The target is the arsenate reductase-like protein from Leadbetterella byssophila: MDTVKIYGIPNCDTVKKAITYLKDNQVPYIFHNFKTDGISPEKLKEWFETFGFNKVVNKSSSTYRALEDKSLVETPESAIKILQATPSMIKRPILENGNNKRIGFKKEEYDELFLK

The starting design was a helical minibinder of 94 residues: NREFEDLVRLLRRRFLSERELRRAVRLLREERVSEEQAEAGIDVFDDVDAERGADNLEATYRSFVEFLREEFGDSAFRRELVELIREGYERRRR

The predicted pose of the binder on its target:
Amino acid sequence: MDTVKIYGIPNCDTVKKAITYLKDNQVPYIFHNFKTDGISPEKLKEWFETFGFNKVVNKSSSTYRALEDKSLVETPESAIKILQATPSMIKRPILENGNNKRIGFKKEEYDELFLK
Amino acid sequence: NREFEDLVRLLRRRFLSERELRRAVRLLREERVSEEQAEAGIDVFDDVDAERGADNLEATYRSFVEFLREEFGDSAFRRELVELIREGYERRRR
């Protein structure tokens, strides 16, 4: 039985909602803080494959909009260094429960994992 | 629409009084703001929280207004919603 991992940045409202959900439902978890713990290229590539590259890159962010050269985030290969350096550009939270993965927080999706 | 409800809760918590919120909700419904648009709005808050902190009201206000301008252009909807946000921001920063 794998421990739930949740990835994000702790002061974000959506990440807080997901953590509150896990606590309220007594789900043990390990939190991975992108800013302090970093993120490996291998994990990013896994998420690109699982969720789709364009879903993982947070194009709504002010950081994305400030990029002078947006071509740097048009391919997975070029984006990895940028996402590692600027983790606010990673869509969050990401939750892993063994092979079950979710991106963003949607209560319905978490209910599928934890209530049945 | 779950993203719509989440965006409304954020606006209530960060900027708007109940009175302003009711008007904002009417505006959002009349414009038929999509699930994708609401999610993008929520992501703006998460971005600012990550980079500037959740208590940085000015950064949140500026980023969300810029999002509205880009997403909805020069429209009566956008101007009215921005005015409600501005009034709430000015009240809260006192």

All structures and outcomes here were computed, and none was measured.

The site centred on target residues I9 to T14, together with K35, S61, S62, S88, K91 and R92. The binder's acidic helix 3 lay across this surface, placing D46 against target C12, D13 and T14, and A50 against target I9. Binder helix 1 formed salt bridges with target D13, K17 and K106, while helix 4 reached target R65 through E70.

## Step 1: D46E+A50D

The model suggested that D46E+A50D left affinity lower than before. Binder D46 had packed against target C12 and hydrogen-bonded to the D13 and T14 backbone and the T14 side chain, as suits a short carboxylate at the start of a helix. Binder A50 had rested on target I9, its backbone bonded to K35. The variant could not be placed reliably, so either the longer acid at 46 or the new charge at 50 could have been responsible.

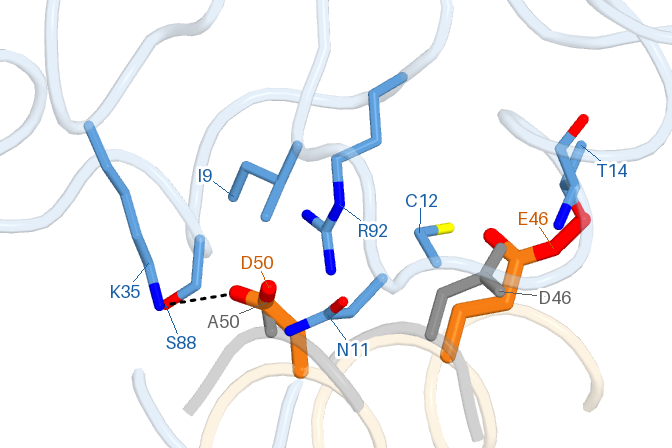
Binder D46E+A50D, with old side chains gray, new ones orange, and target residues including I9, C12, T14 and K35 blue. The close-ups each come from a single predicted structure, whose polar contacts are dashed; the description keeps to bonds found in a majority of the models.

## Step 2: A50N

Against the target, the A50N variant was predicted to perform worse than the running best, still the starting design. Asparagine kept alanine's contacts and added packing and a hydrogen bond at target N11, while binder F67 settled against target R65. However, the backbone bonds from binder D46 to target R92 and from binder D49 to target N11 disappeared. The larger residue may have nudged its neighbours out of position.

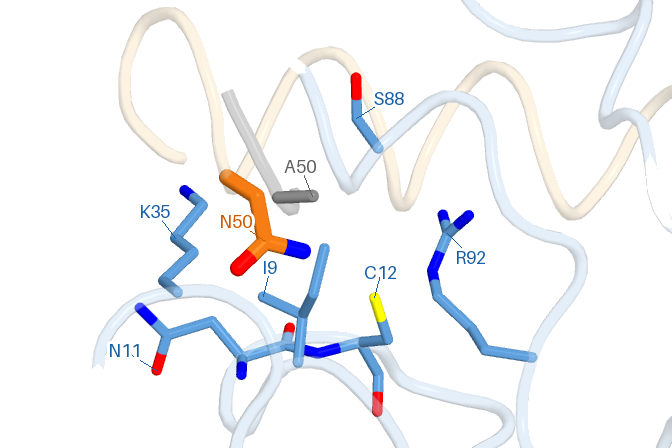
Binder A50N beside target I9, N11 and K35.

## Step 3: R14E+D43Q

The predicted effect of R14E+D43Q on affinity was detrimental. Binder R14, on helix 1, had only grazed target D13, whereas D43, on helix 3, had formed a salt bridge with target K91. No dependable pose emerged. Neutralising the lysine's partner and bringing an acid near D13 are both plausible costs, but this step could not separate them.

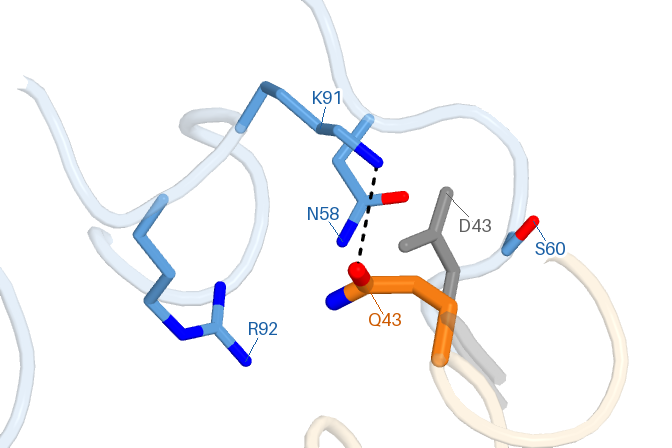
Binder D43Q with target N58, S60, K91 and R92.

## Step 4: A50P

With A50P in the binder, modelled affinity fell. Proline lacks an amide hydrogen and constrains the backbone, so it may have distorted the part of helix 3 where alanine met target I9 and K35. That remains conjecture, since the variant's placement was uncertain.

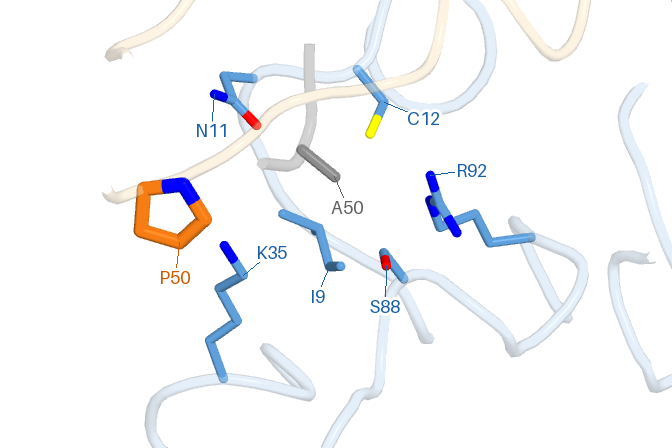
The A50P variant laid onto the earlier design's pose, near target I9, N11 and K35.

## Step 5: R2Q

In silico, the R2Q variant's affinity improved over the running best. At the start of binder helix 1, arginine had made only glancing contact with target K107 and E108. Glutamine hydrogen-bonded to the backbone of target F105 and K107. A neutral amide probably suited this stretch because it could engage the main chain without bringing positive charge near the lysines. R2Q was carried forward.

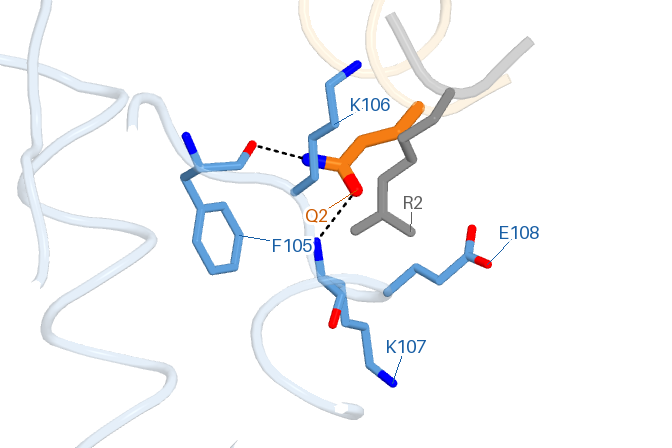
Binder R2Q alongside target F105, K106, K107 and E108.

## Step 6: E39A

According to the model, E39A left affinity lower than that of the running best. Binder E39, on helix 3, had paired with target K91, and alanine found no lasting contact. Binder D43 also served that lysine, but apparently could not make up for the missing salt bridge.

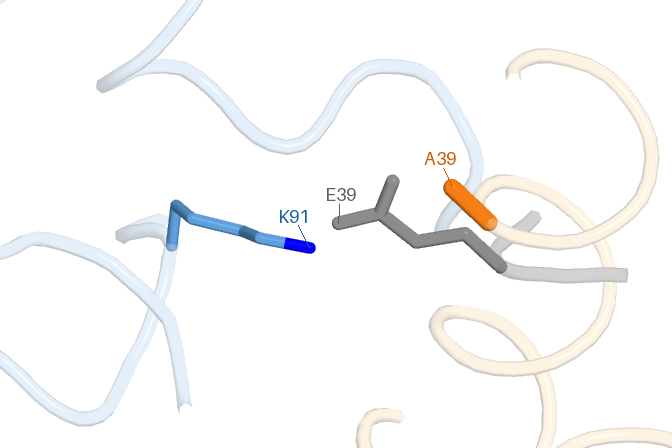
Binder E39A and target K91.

## Step 7: A50E

The A50E variant was predicted to perform far worse against the target than the running best. Alanine's compact fit against target I9 gave way to a complex that could not be modelled with confidence. Glutamate is long and costly to strip of water, which may make it a poor neighbour for isoleucine. Nearby target K35 evidently did not make this a good place for an acid.

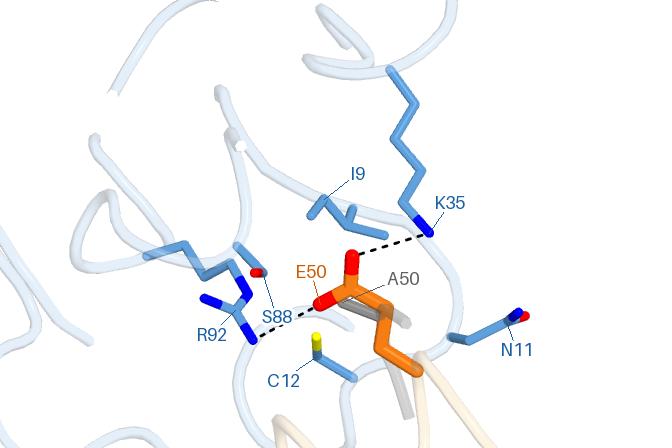
Binder A50E among target I9, N11, K35 and R92.

## Step 8: D49S

The computed effect of D49S on affinity was unfavourable. On binder helix 3, D49 had used its backbone to hydrogen-bond to target N11, whereas serine only leaned against that residue. Binder R14 gained a salt bridge to target D13 and binder A40 a backbone bond to target S60, but binder D46 now sat close to the like charge of D13. The lost bond and that repulsion may have outweighed the gains.

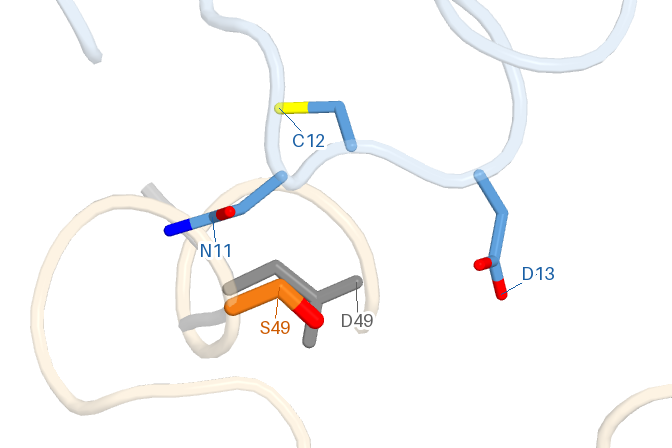
Binder D49S near target N11, C12 and D13.

## Step 9: Q2M

When Q2M went into the binder, predicted affinity held about level. Methionine gave up the bonds to the target F105 and K107 backbone and merely brushed K107 and E108, while binder V44 came to rest on target S60. Those bonds therefore seemed dispensable, and the gain in step 5 may have owed more to removing arginine. The running best kept Q2.

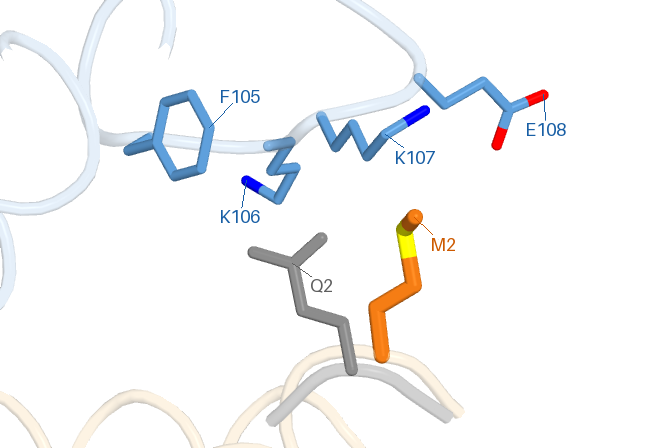
Binder Q2M with target F105, K106, K107 and E108.

## Step 10: V44Q

The V44Q variant's computed affinity improved over the running best. Valine, on binder helix 3, had scarcely reached target S60 and R65. Glutamine, longer and polar, hydrogen-bonded to the S60 backbone and to R65. Binder D43 also gained a bond to target S60, and binder S63 engaged target R65 through both backbone and side chain. The amide appeared to knit a polar network across helices 3 and 4, and V44Q was kept.

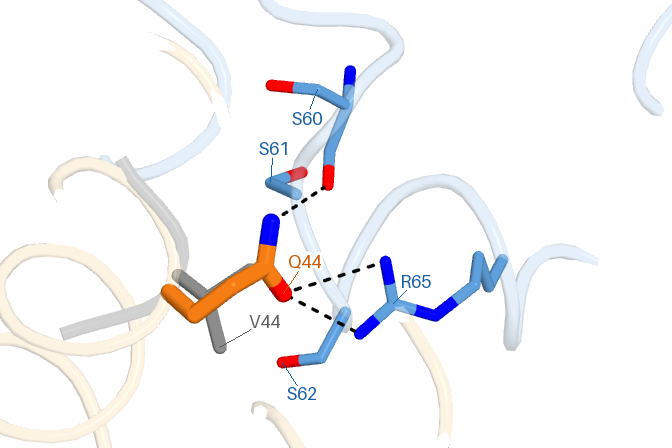
Binder V44Q facing target S60, S61, S62 and R65.

## Step 11: S63D

The model suggested that S63D left affinity about where it was. On binder helix 4, aspartate traded serine's bonds to target R65 for packing and a hydrogen bond with target S62, and binder E66 lost its salt bridge to R65. An acid placed near an arginine thus did not pair with it, and the exchanges seemed to cancel. S63 stayed.

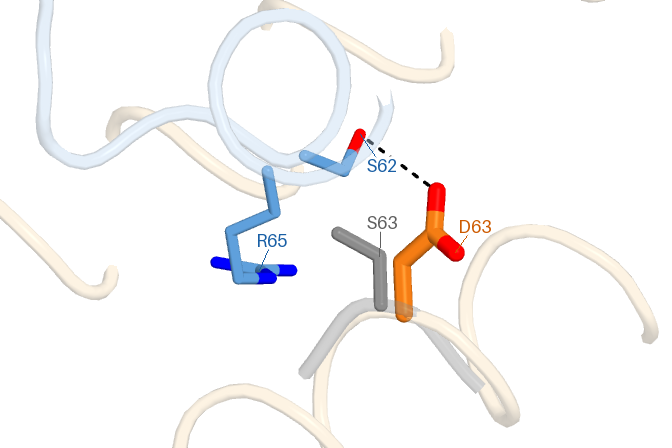
Binder S63D with target S62 and R65.

## Step 12: E3Y

Against the target, the E3Y variant was predicted to outperform the running best. Glutamate, on binder helix 1, had made a salt bridge with target K106, and tyrosine packed against the same lysine. An aromatic ring can cover lysine's long hydrocarbon stem, which may be worth more than an ion pair competing with water. E3Y joined R2Q+V44Q.

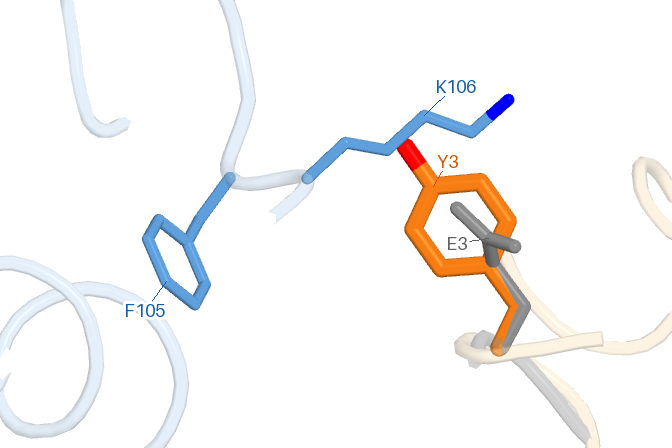
Binder E3Y beside target F105 and K106.

## Step 13: D43Y

The modelled effect of D43Y on affinity was detrimental. Aspartate's hydrogen bond to target S60 and salt bridge to K91 were replaced by packing against N58 and K91 and a bond to the R92 backbone. Binder R13 also lost its salt bridge to target D13. The trade of acid for ring that suited K106 did not transfer, perhaps because K91 depends more on a countercharge, as E39A had also suggested.

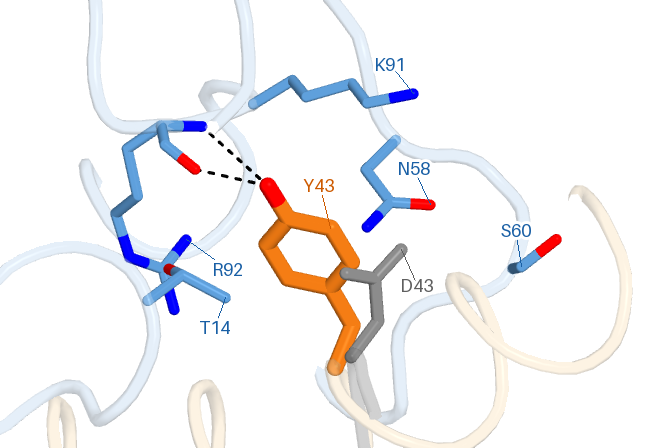
Binder D43Y among target N58, S60, K91 and R92.

## Step 14: S63D

When S63D was put into the binder now carrying Y3, predicted affinity held roughly steady. Aspartate again packed and hydrogen-bonded at target S62, this time retaining the backbone bond to target R65 while losing serine's side-chain bond. It looked like an even swap of polar partners, and was not adopted.

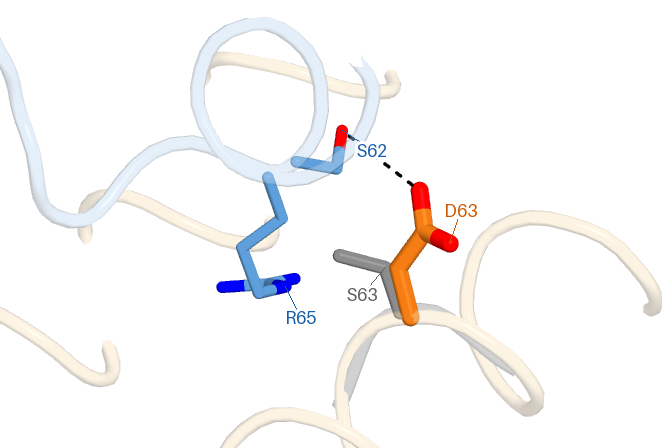
Binder S63D next to target S62 and R65.

## Step 15: R13E+E31M

In silico, the R13E+E31M variant's affinity rose above that of the running best, and both edits were kept. Binder R13, on helix 1, had paired with target D13, but glutamate made no persistent contact. Position 31, on helix 2, had no stable hold on the target before or after, and binder E35 lost a salt bridge to target K106. The contacts do not explain the gain, and neither edit can be credited alone.

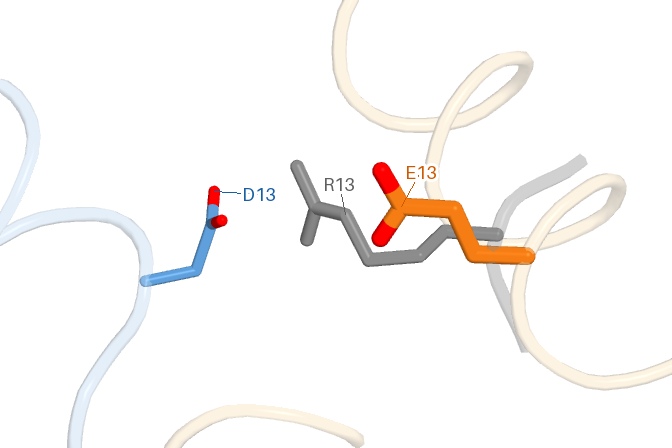
Binder R13E and target D13.

## Step 16: F67L

The model indicated that F67L left affinity lower than before. On binder helix 4, phenylalanine had hardly touched target R65, whereas leucine packed against it. Binder S63 lost its bonds to R65, and binder Q44 its bond to the target S60 backbone. Binder E35 regained its salt bridge to target K106 and binder D43 packed against target N58 and K91, but these apparently did not repay the disturbed polar network. F67 stayed.

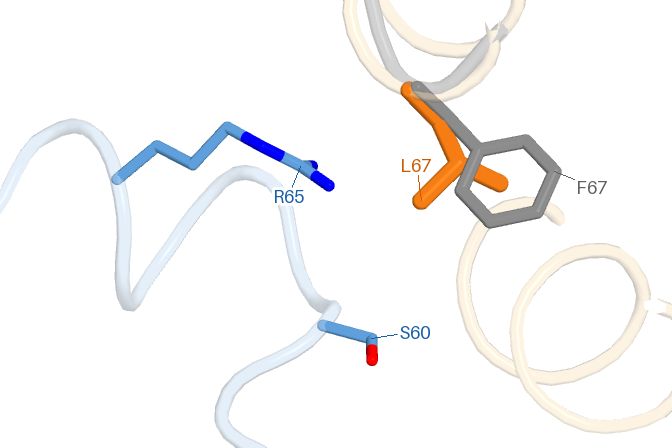
Binder F67L near target S60 and R65.

## The final design and what the target favours

The best design carried R2Q+E3Y+R13E+E31M+V44Q: NQYFEDLVRLLRERFLSERELRRAVRLLREMRVSEEQAEAGIDQFDDVDAERGADNLEATYRSFVEFLREEFGDSAFRRELVELIREGYERRRR

It was predicted to be far better than the start, with a confidently modelled interface.

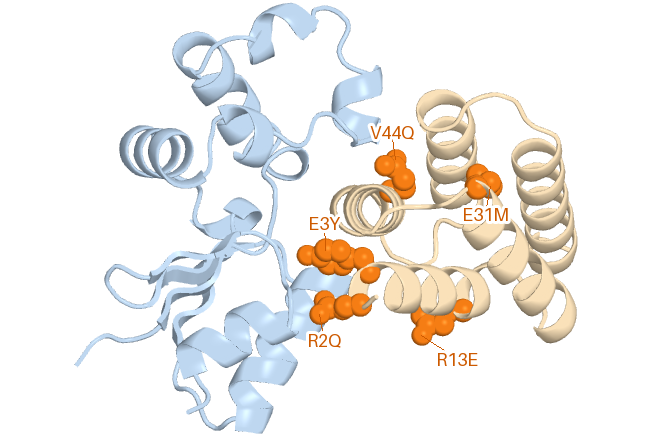
The whole final complex, with the target pale blue, the binder pale orange and side chains that differ from the start as orange spheres.

The predictions favour an acidic helix 3 as the core of the interface: binder E39 and D43 paired with target K91, D46 against target C12 to T14, and D49 at target N11, supported by D47 on target S61 and E51 on target S88. Binder position 50 is best left as a small alanine against target I9, since every variant that replaced it fared worse.

Around target S60 and R65, they favour a polar network of binder Q44 and S63, with E66 and E70 supplying countercharge; aspartate at 63 offered no advantage. On helix 1, they favour an uncharged residue at 2, either glutamine or methionine, and tyrosine at 3 against target K106, while binder D6 meets target K17 and binder R9 and L10 meet target D13. R13E+E31M is supported only as a pair.

The changes they disfavour are bulk, negative charge or proline at binder position 50, serine at 49, removal of either acid serving target K91, and new packing near target R65 that comes at the expense of the surrounding hydrogen bonds.